Mutating a minibinder against a hemerythrin family protein

The target is a hemerythrin family protein: MSLLQWKPAYSLAIPSVDLEHREMIAMINECHQRIEEDAKPETIERYLGEIYTGIGAHFALEESMMRRAAYAEYEAHKQDHEELLDQIRDMMDLYDQDIEAGRRELQEKLSDWFGRHFATFDARLHDQLG

The starting binder is: MFRRMSEEELADLFVSELSREFPGVSRRELRRLFERVKPYYQRIIERFVDDEEEYELFVDALIEAGRKILRVELQ

Here is the predicted structure of the unmutated complex.
């Protein structure tokens, strides 16, 4: 069972960005599936590393777009991005220390954050740019 | 007609920019980071980028991605 499903609210009507959102969702669902299958810790660590890198790259693209457009809420949006990256790093560190706590945190929080971020910050960005 | 950088030219730019900003990180580590980030943008550039202005946006984003990841990993 997938943790996240694509929703129309996740589309920003920019094909390159929509591809990024779909691929991030796929990576999160794959990681979630491996956790439910009780995969080896090194396999889960690899997926977490890929998710972290993909999220950082996605945020960098959005921030480049915001800078080019002189987006008024750039600093607030960037701060939200940085907070999420810090949280993902903290979840990866927790996983290294306590596998069960890390699994619970990832399953509970990653889905909520992505749903919130897409529905609020990204939607406002693309209403402004679009 | 605009010219895209070769992969090696792009890697050299990435490493050069970030080594200047993060002098404590070796060029070898920066090259490994480039290899981690490159596939994400390579798919998008191949499918969606048709002009020089868009290409420059994605090059800027690639370097910024390295910066963001290093900032978090070095904390």
């Amino acid at each position: 069972m997938s943790l996240l499903q694509w929703k129309p609210a996740y589309s920003l009507a920019i094909p390159s960005v929509d591809l990024e959102h779909r691929e991030m969702i796929a990576m999160i669902n794959e990681c979630h599936q491996r956790i439910e299958e009780d995969a080896k810790p090194e396999t889960i660590e690899r997926y977490l590393g890929e998710i972290y890198t993909g999220i950082g790259a996605h945020f960098a693209l959005e921030e480049s777009m915001m800078r080019r457009a002189a987006y008024a809420e750039y600093e607030a949006h960037k701060q939200d991005h940085e907070e999420l990256l810090d949280q993902i790093r903290d979840m990866m560190d927790l996983y290294d220390q306590d596998i069960e706590a890390g699994r619970r945190e990832l399953q509970e929080k990653l889905s909520d954050w992505f749903g919130r971020h897409f529905a609020t910050f990204d939607a406002r960005l693309h209403d402004q740019l679009g | 007609m605009f010219r895209r950088m070769s992969e090696e030219e792009l890697a050299d730019l990435f490493v050069s920019e970030l080594s200047r900003e993060f002098p404590g990180v070796s060029r070898r580590e920066l090259r490994r980071l480039f290899e981690r980030v490159k596939p994400y943008y390579q798919r998008i550039i191949e499918r969606f980028v048709d002009d020089e202005e868009e290409y420059e946006l994605f090059v800027d984003a690639l370097i910024e991605a390295g910066r963001k990841i290093l900032r978090v990993e070095l904390q």

All structures here, and all gains, losses and ties in binding, are computed rather than measured.

Candidate 1. The mutation Arg71Tyr replaces an arginine in the binder's third helix that rests against the target's Glu82 and forms a salt bridge with it. If it is introduced, predicted binding stays about the same, and the starting design is kept. Tyr71 makes no lasting contact, which suggests that this salt bridge is dispensable.

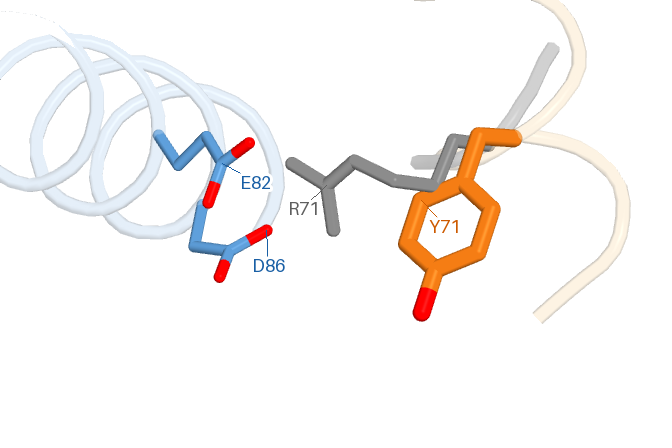
Arg71Tyr near target Glu82 and Asp86, with the old side chain in gray, the new one in orange and target residues in blue. Here and below, any dashes link polar atoms that lie close in one sampled model; some don't hold up in repeat predictions, and the text doesn't count them.

Candidate 2. Lys68His is paired with Arg71Lys. Binder Lys68, also in the third helix, lies against target Phe59, Ala60 and Leu85 and bridges to Glu63. Following these mutations, the binder is expected to hold less tightly, so both are dropped. His68 touches only Leu85, and Lys71 sits near the like-charged target Lys78. The shorter, mostly neutral histidine probably cannot replace lysine's reach and charge, though it is not tested alone.

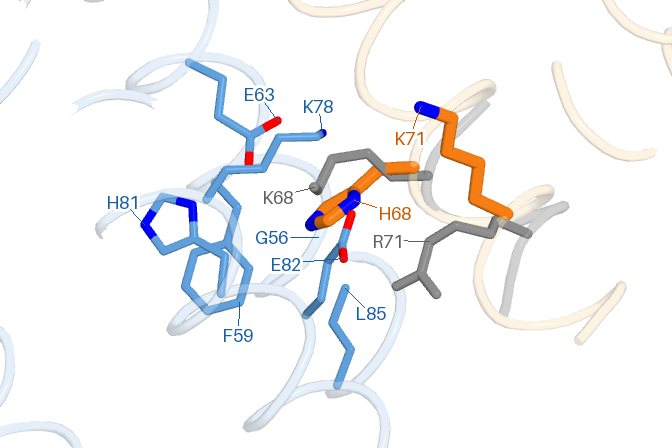
Lys68His and Arg71Lys with target Phe59, Glu63, Lys78, Glu82 and Leu85.

Candidate 3. Phe58Tyr alters a third-helix ring lying on target Leu61, and Gln75Arg alters the binder's last residue, which only grazes target Asp86. The pair strongly favors predicted binding and is carried forward. Tyr58 keeps Leu61 and adds a hydrogen bond to target Ser16, while Arg75 forms salt bridges with target Asp86 and Asp90 and leans on Arg89. Matching this acidic patch plausibly helps, but either mutation could contribute.

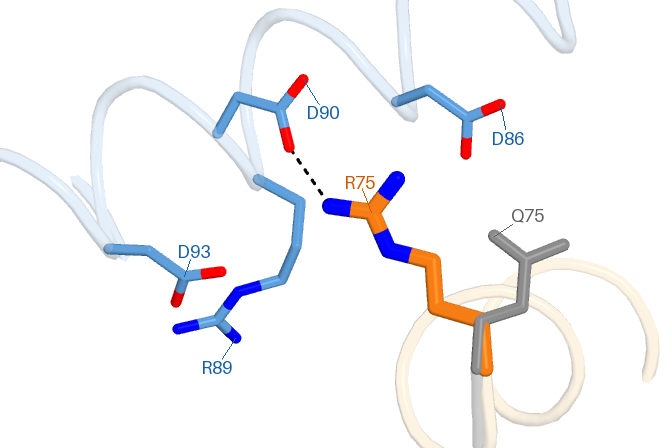
Gln75Arg beside target Asp86, Arg89, Asp90 and Asp93.

Candidate 4. Arg75Ser shortens the side chain that bridges to target Asp86 and Asp90. Computed binding is down against the best design so far, and Arg75 stays. Serine finds no stable partner, and binder Arg71 also loses its bridge to Asp86. Reaching the aspartates seems to matter.

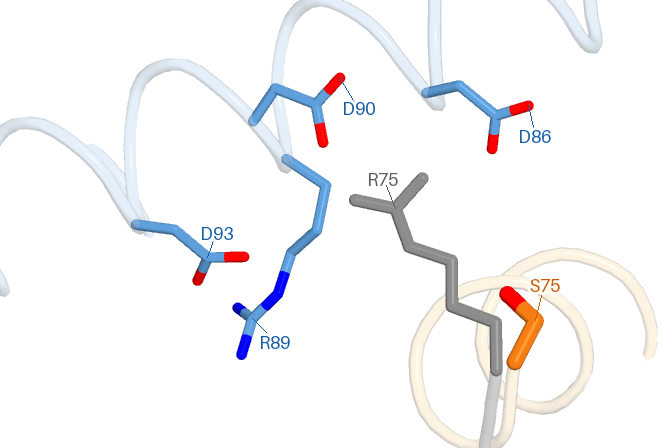
Arg75Ser beside target Asp86, Arg89, Asp90 and Asp93.

Candidate 5. Ile44Val trims a second-helix residue touching target Ser16 and Glu20, while Arg71Tyr replaces the arginine now paired with target Glu82 and Asp86. If both are introduced, modelled binding weakens, so neither is kept. Val44 only brushes its partners, and Tyr71 has no steady contact. Since Arg71Tyr is neutral in the starting design, lost packing at position 44 is the likelier cause.

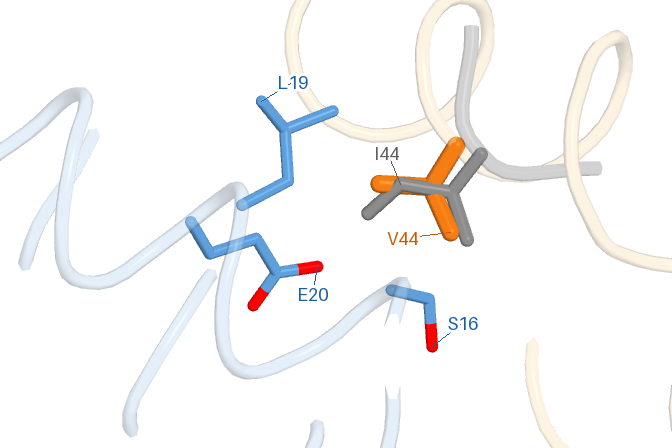
Ile44Val with target Ser16, Leu19 and Glu20.

Candidate 6. Arg75Met puts a long, uncharged side chain in place of the partner of target Asp86 and Asp90. Following this mutation, the binder is predicted to bind less tightly, and arginine is retained. Met75 merely skims target Arg89, so length without a polar tip appears insufficient.

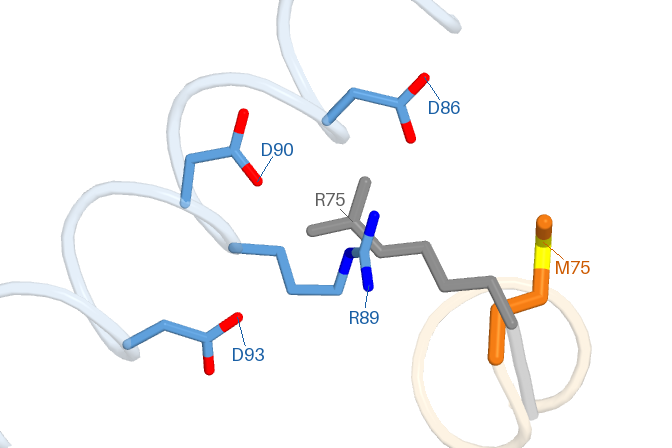
Arg75Met beside target Asp86, Arg89, Asp90 and Asp93.

Candidate 7. Phe48Met changes a second-helix ring covering target Pro15, Ser16 and Leu19, and Ala61Asn enlarges a third-helix residue facing target Leu61. Together they strongly disfavor predicted binding and are discarded. Yet both new residues keep those partners, and Asn61 adds a hydrogen bond to target Ser64. Binder Tyr40 and Glu53 lose contacts elsewhere, perhaps because asparagine crowds a close fit, but the contacts do not clearly explain so large a drop.

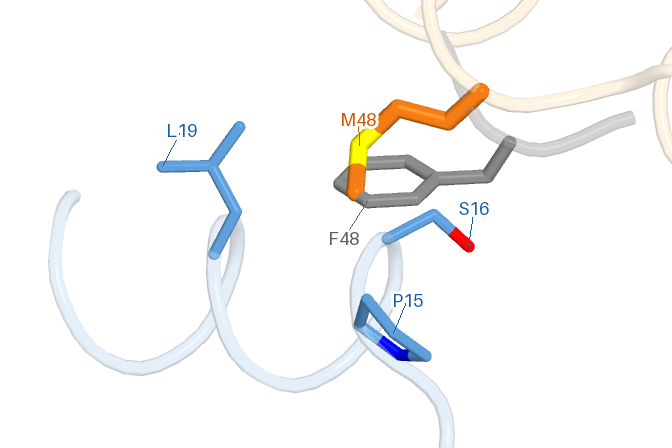
Phe48Met with target Pro15, Ser16 and Leu19.

Candidate 8. Phe48Tyr adds a hydroxyl to that same ring, and Ala65Leu enlarges a third-helix residue resting on target Ala57. Predicted binding is up against the best design so far, and both mutations are adopted. Tyr48 retains only target Leu19, whereas Leu65 covers target Gly56 as well as Ala57. Such small target residues probably leave space that leucine can fill.

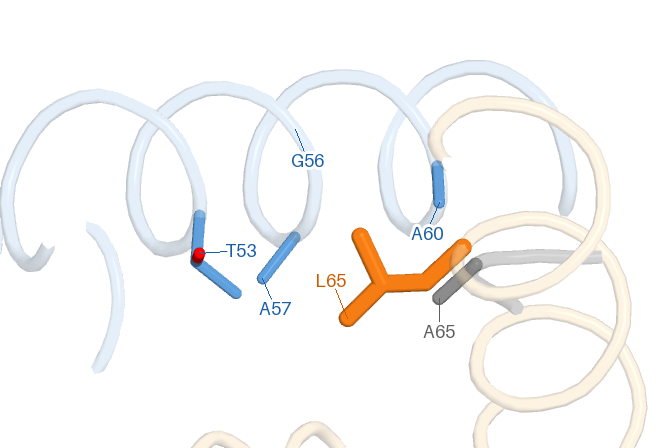
Ala65Leu with target Thr53, Gly56, Ala57 and Ala60.

Candidate 9. Arg71Glu reverses the charge of the residue bridging to target Glu82 and Asp86. If it is introduced, computed binding weakens sharply, so Arg71 remains. Glu71 makes no stable contact, and several hydrogen bonds elsewhere disappear. Because tyrosine gives up the arginine's contacts without penalty, repulsion from the acidic patch is the likely explanation.

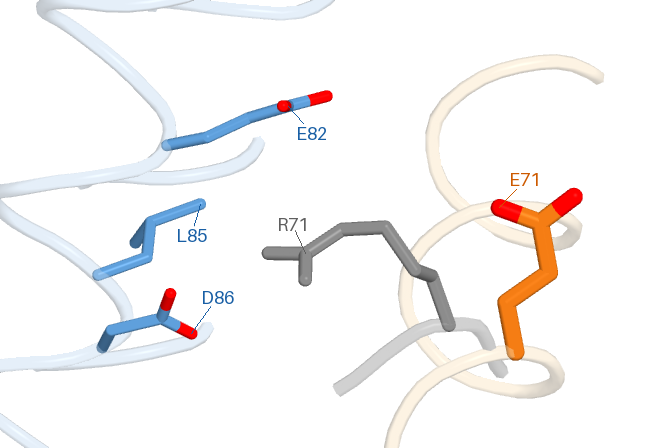
Arg71Glu facing target Glu82, Leu85 and Asp86.

Candidate 10. Ile44Trp places a large aromatic side chain where isoleucine touches target Ser16 and Glu20. Following this mutation, the binder is expected to bind more tightly, and Trp44 is carried forward. The ring settles on different target residues, Ala57 and Leu61. Covering this nonpolar surface apparently outweighs the loss of binder Tyr41's contacts with Ala57 and binder Arg43's bridge to target Glu23.

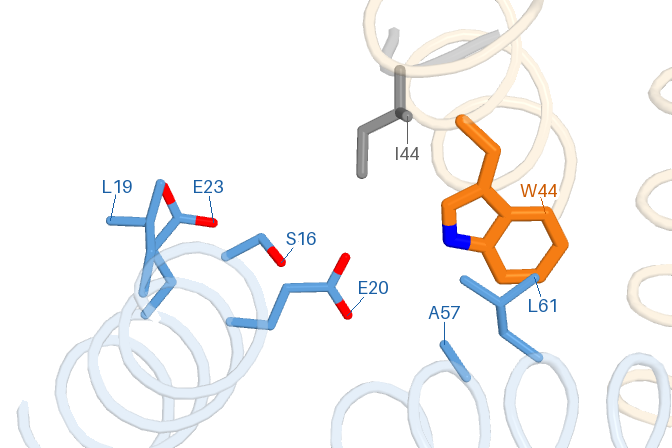
Ile44Trp among target Ser16, Glu20, Glu23, Ala57 and Leu61.

Candidate 11. Arg71Lys, now alone, keeps a positive charge where arginine engages target Glu82 and Asp86. It has a neutral influence on predicted binding and is not adopted. Lys71 loses the bridges and lies near target Lys78, again suggesting that they add little.

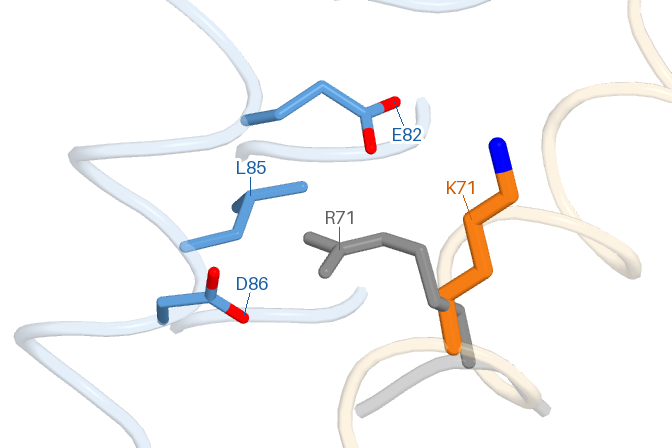
Arg71Lys facing target Glu82, Leu85 and Asp86.

Candidate 12. Trp44Val removes the ring on target Ala57 and Leu61, while Val72Tyr enlarges a third-helix residue nestled against target Tyr52, Leu85 and Arg89. Modelled binding is down against the best design so far, which stands. Val44 has no steady contact, and Tyr72 trades Leu85 for target Gly49. Losing the tryptophan's packing is a plausible cause, although the tyrosine may share the blame.

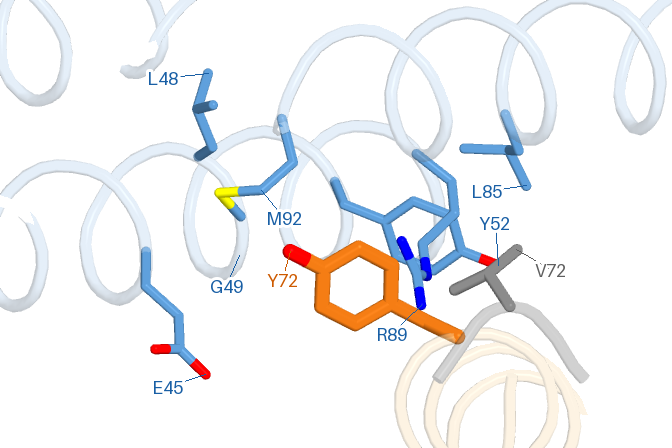
Val72Tyr among target Gly49, Tyr52, Leu85 and Arg89.

Candidate 13. Glu54Asp shortens a third-helix residue paired with target Arg68, and Arg71Leu removes the charge facing target Glu82 and Asp86. If both are introduced, predicted binding is about unchanged, and neither is kept. Asp54 preserves its salt bridge, while Leu71 makes no lasting contact, consistent with position 71 tolerating uncharged residues.

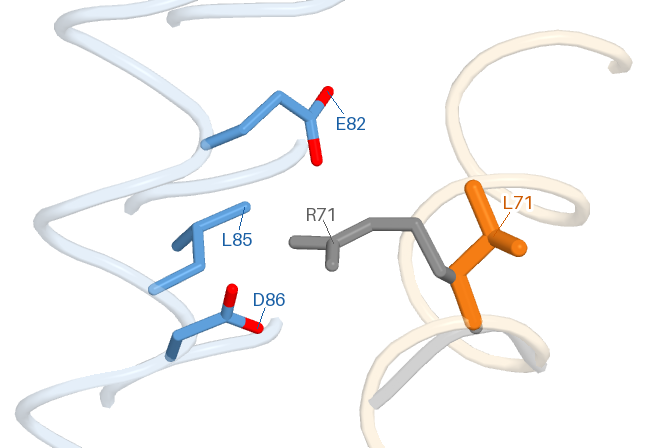
Arg71Leu facing target Glu82, Leu85 and Asp86.

Candidate 14. Glu53Asp changes a third-helix residue whose backbone hydrogen-bonds to target Arg68, and Arg75Gln neutralizes the partner of target Asp86 and Asp90. Following these mutations, the binder is expected to hold about as tightly as the best design so far, which is retained. Asp53 hardly reaches Arg68, but Gln75 hydrogen-bonds to Asp86. That polar link may be why glutamine is tolerated here while serine and methionine are not.

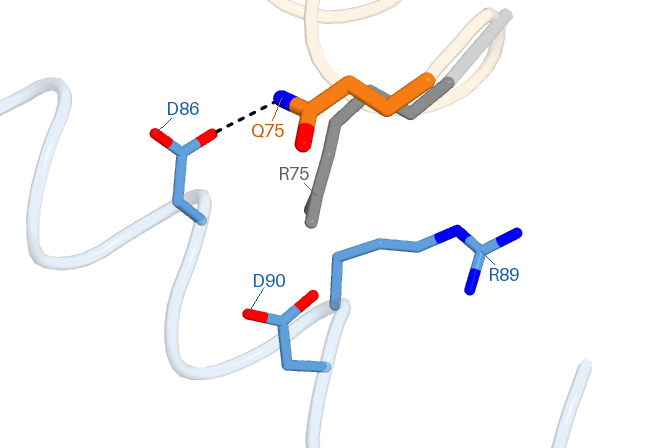
Arg75Gln beside target Asp86, Arg89 and Asp90.

Candidate 15. Arg36Ser shortens a second-helix residue hydrogen-bonded to target Thr53, and Leu57Phe enlarges a third-helix residue lying on target Ser64, Met65 and Arg68. The pair disfavors computed binding and is set aside. Ser36 loses the bond, while Phe57 keeps its partners and adds target Leu61. Binder Val72 and Glu73 lose contacts farther along, so the ring may shift the helix, or the missing bond may be responsible.

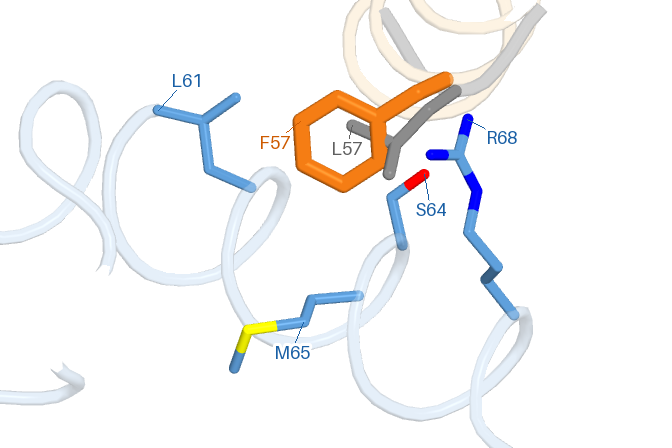
Leu57Phe with target Leu61, Ser64, Met65 and Arg68.

Candidate 16. Leu57Phe now comes with Glu53Asp, changing two residues that contact target Arg68. Predicted binding is down against the best design so far, and both are dropped. Phe57 again adds target Leu61, Asp53 only grazes Arg68, and binder Lys68 and Ile69 lose some packing. Phenylalanine is common to this candidate and the previous one, which hints that it fits poorly without proving it.

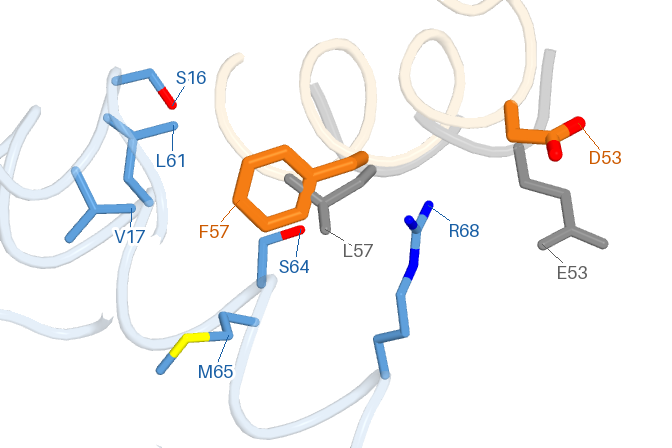
Leu57Phe and Glu53Asp with target Leu61, Ser64, Met65 and Arg68.

Candidate 17. Leu65Ala restores the starting residue where leucine covers target Gly56 and Ala57. It disfavors predicted binding, so Leu65 stays. Ala65 reaches only Ala57, and binder Lys68 also loses Gly56. This single reversal shows that leucine contributes in its own right, probably by filling space.

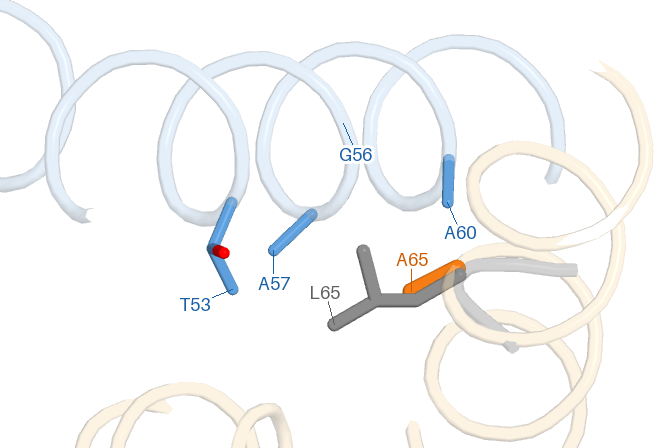
Leu65Ala with target Thr53, Gly56, Ala57 and Ala60.

The best design overall is candidate 10, carrying Ile44Trp, Phe48Tyr, Phe58Tyr, Ala65Leu and Gln75Arg. It is predicted to bind far better than the start, and its interface is modelled with confidence.

Its sequence is: MFRRMSEEELADLFVSELSREFPGVSRRELRRLFERVKPYYQRWIERYVDDEEEYELYVDALIELGRKILRVELR

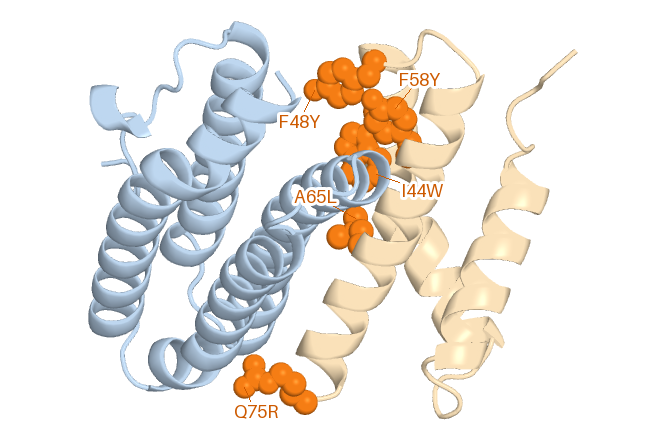
The final complex, with the target in pale blue, the binder in pale orange and the side chains that differ from the start as orange spheres.

Against this target, the predictions favor large nonpolar side chains over its Gly56, Ala57 and Leu61, supplied by binder Trp44 and Leu65. They also favor a long polar residue at binder position 75, where arginine pairs with target Asp86 and Asp90 and glutamine appears tolerable. Binder Lys68 seems to contribute both packing and charge pairing, with target Glu63 and Glu82. Binder Tyr48, Leu57, Tyr58, Ala61 and Val72 also line the interface, but are only tested in pairs.

The predictions argue against a negative charge at the otherwise tolerant binder position 71, serine or methionine at 75, and alanine at 65. Less certainly, they disfavor valine at 44, phenylalanine at 57, histidine at 68, and the combination of Met48 with Asn61.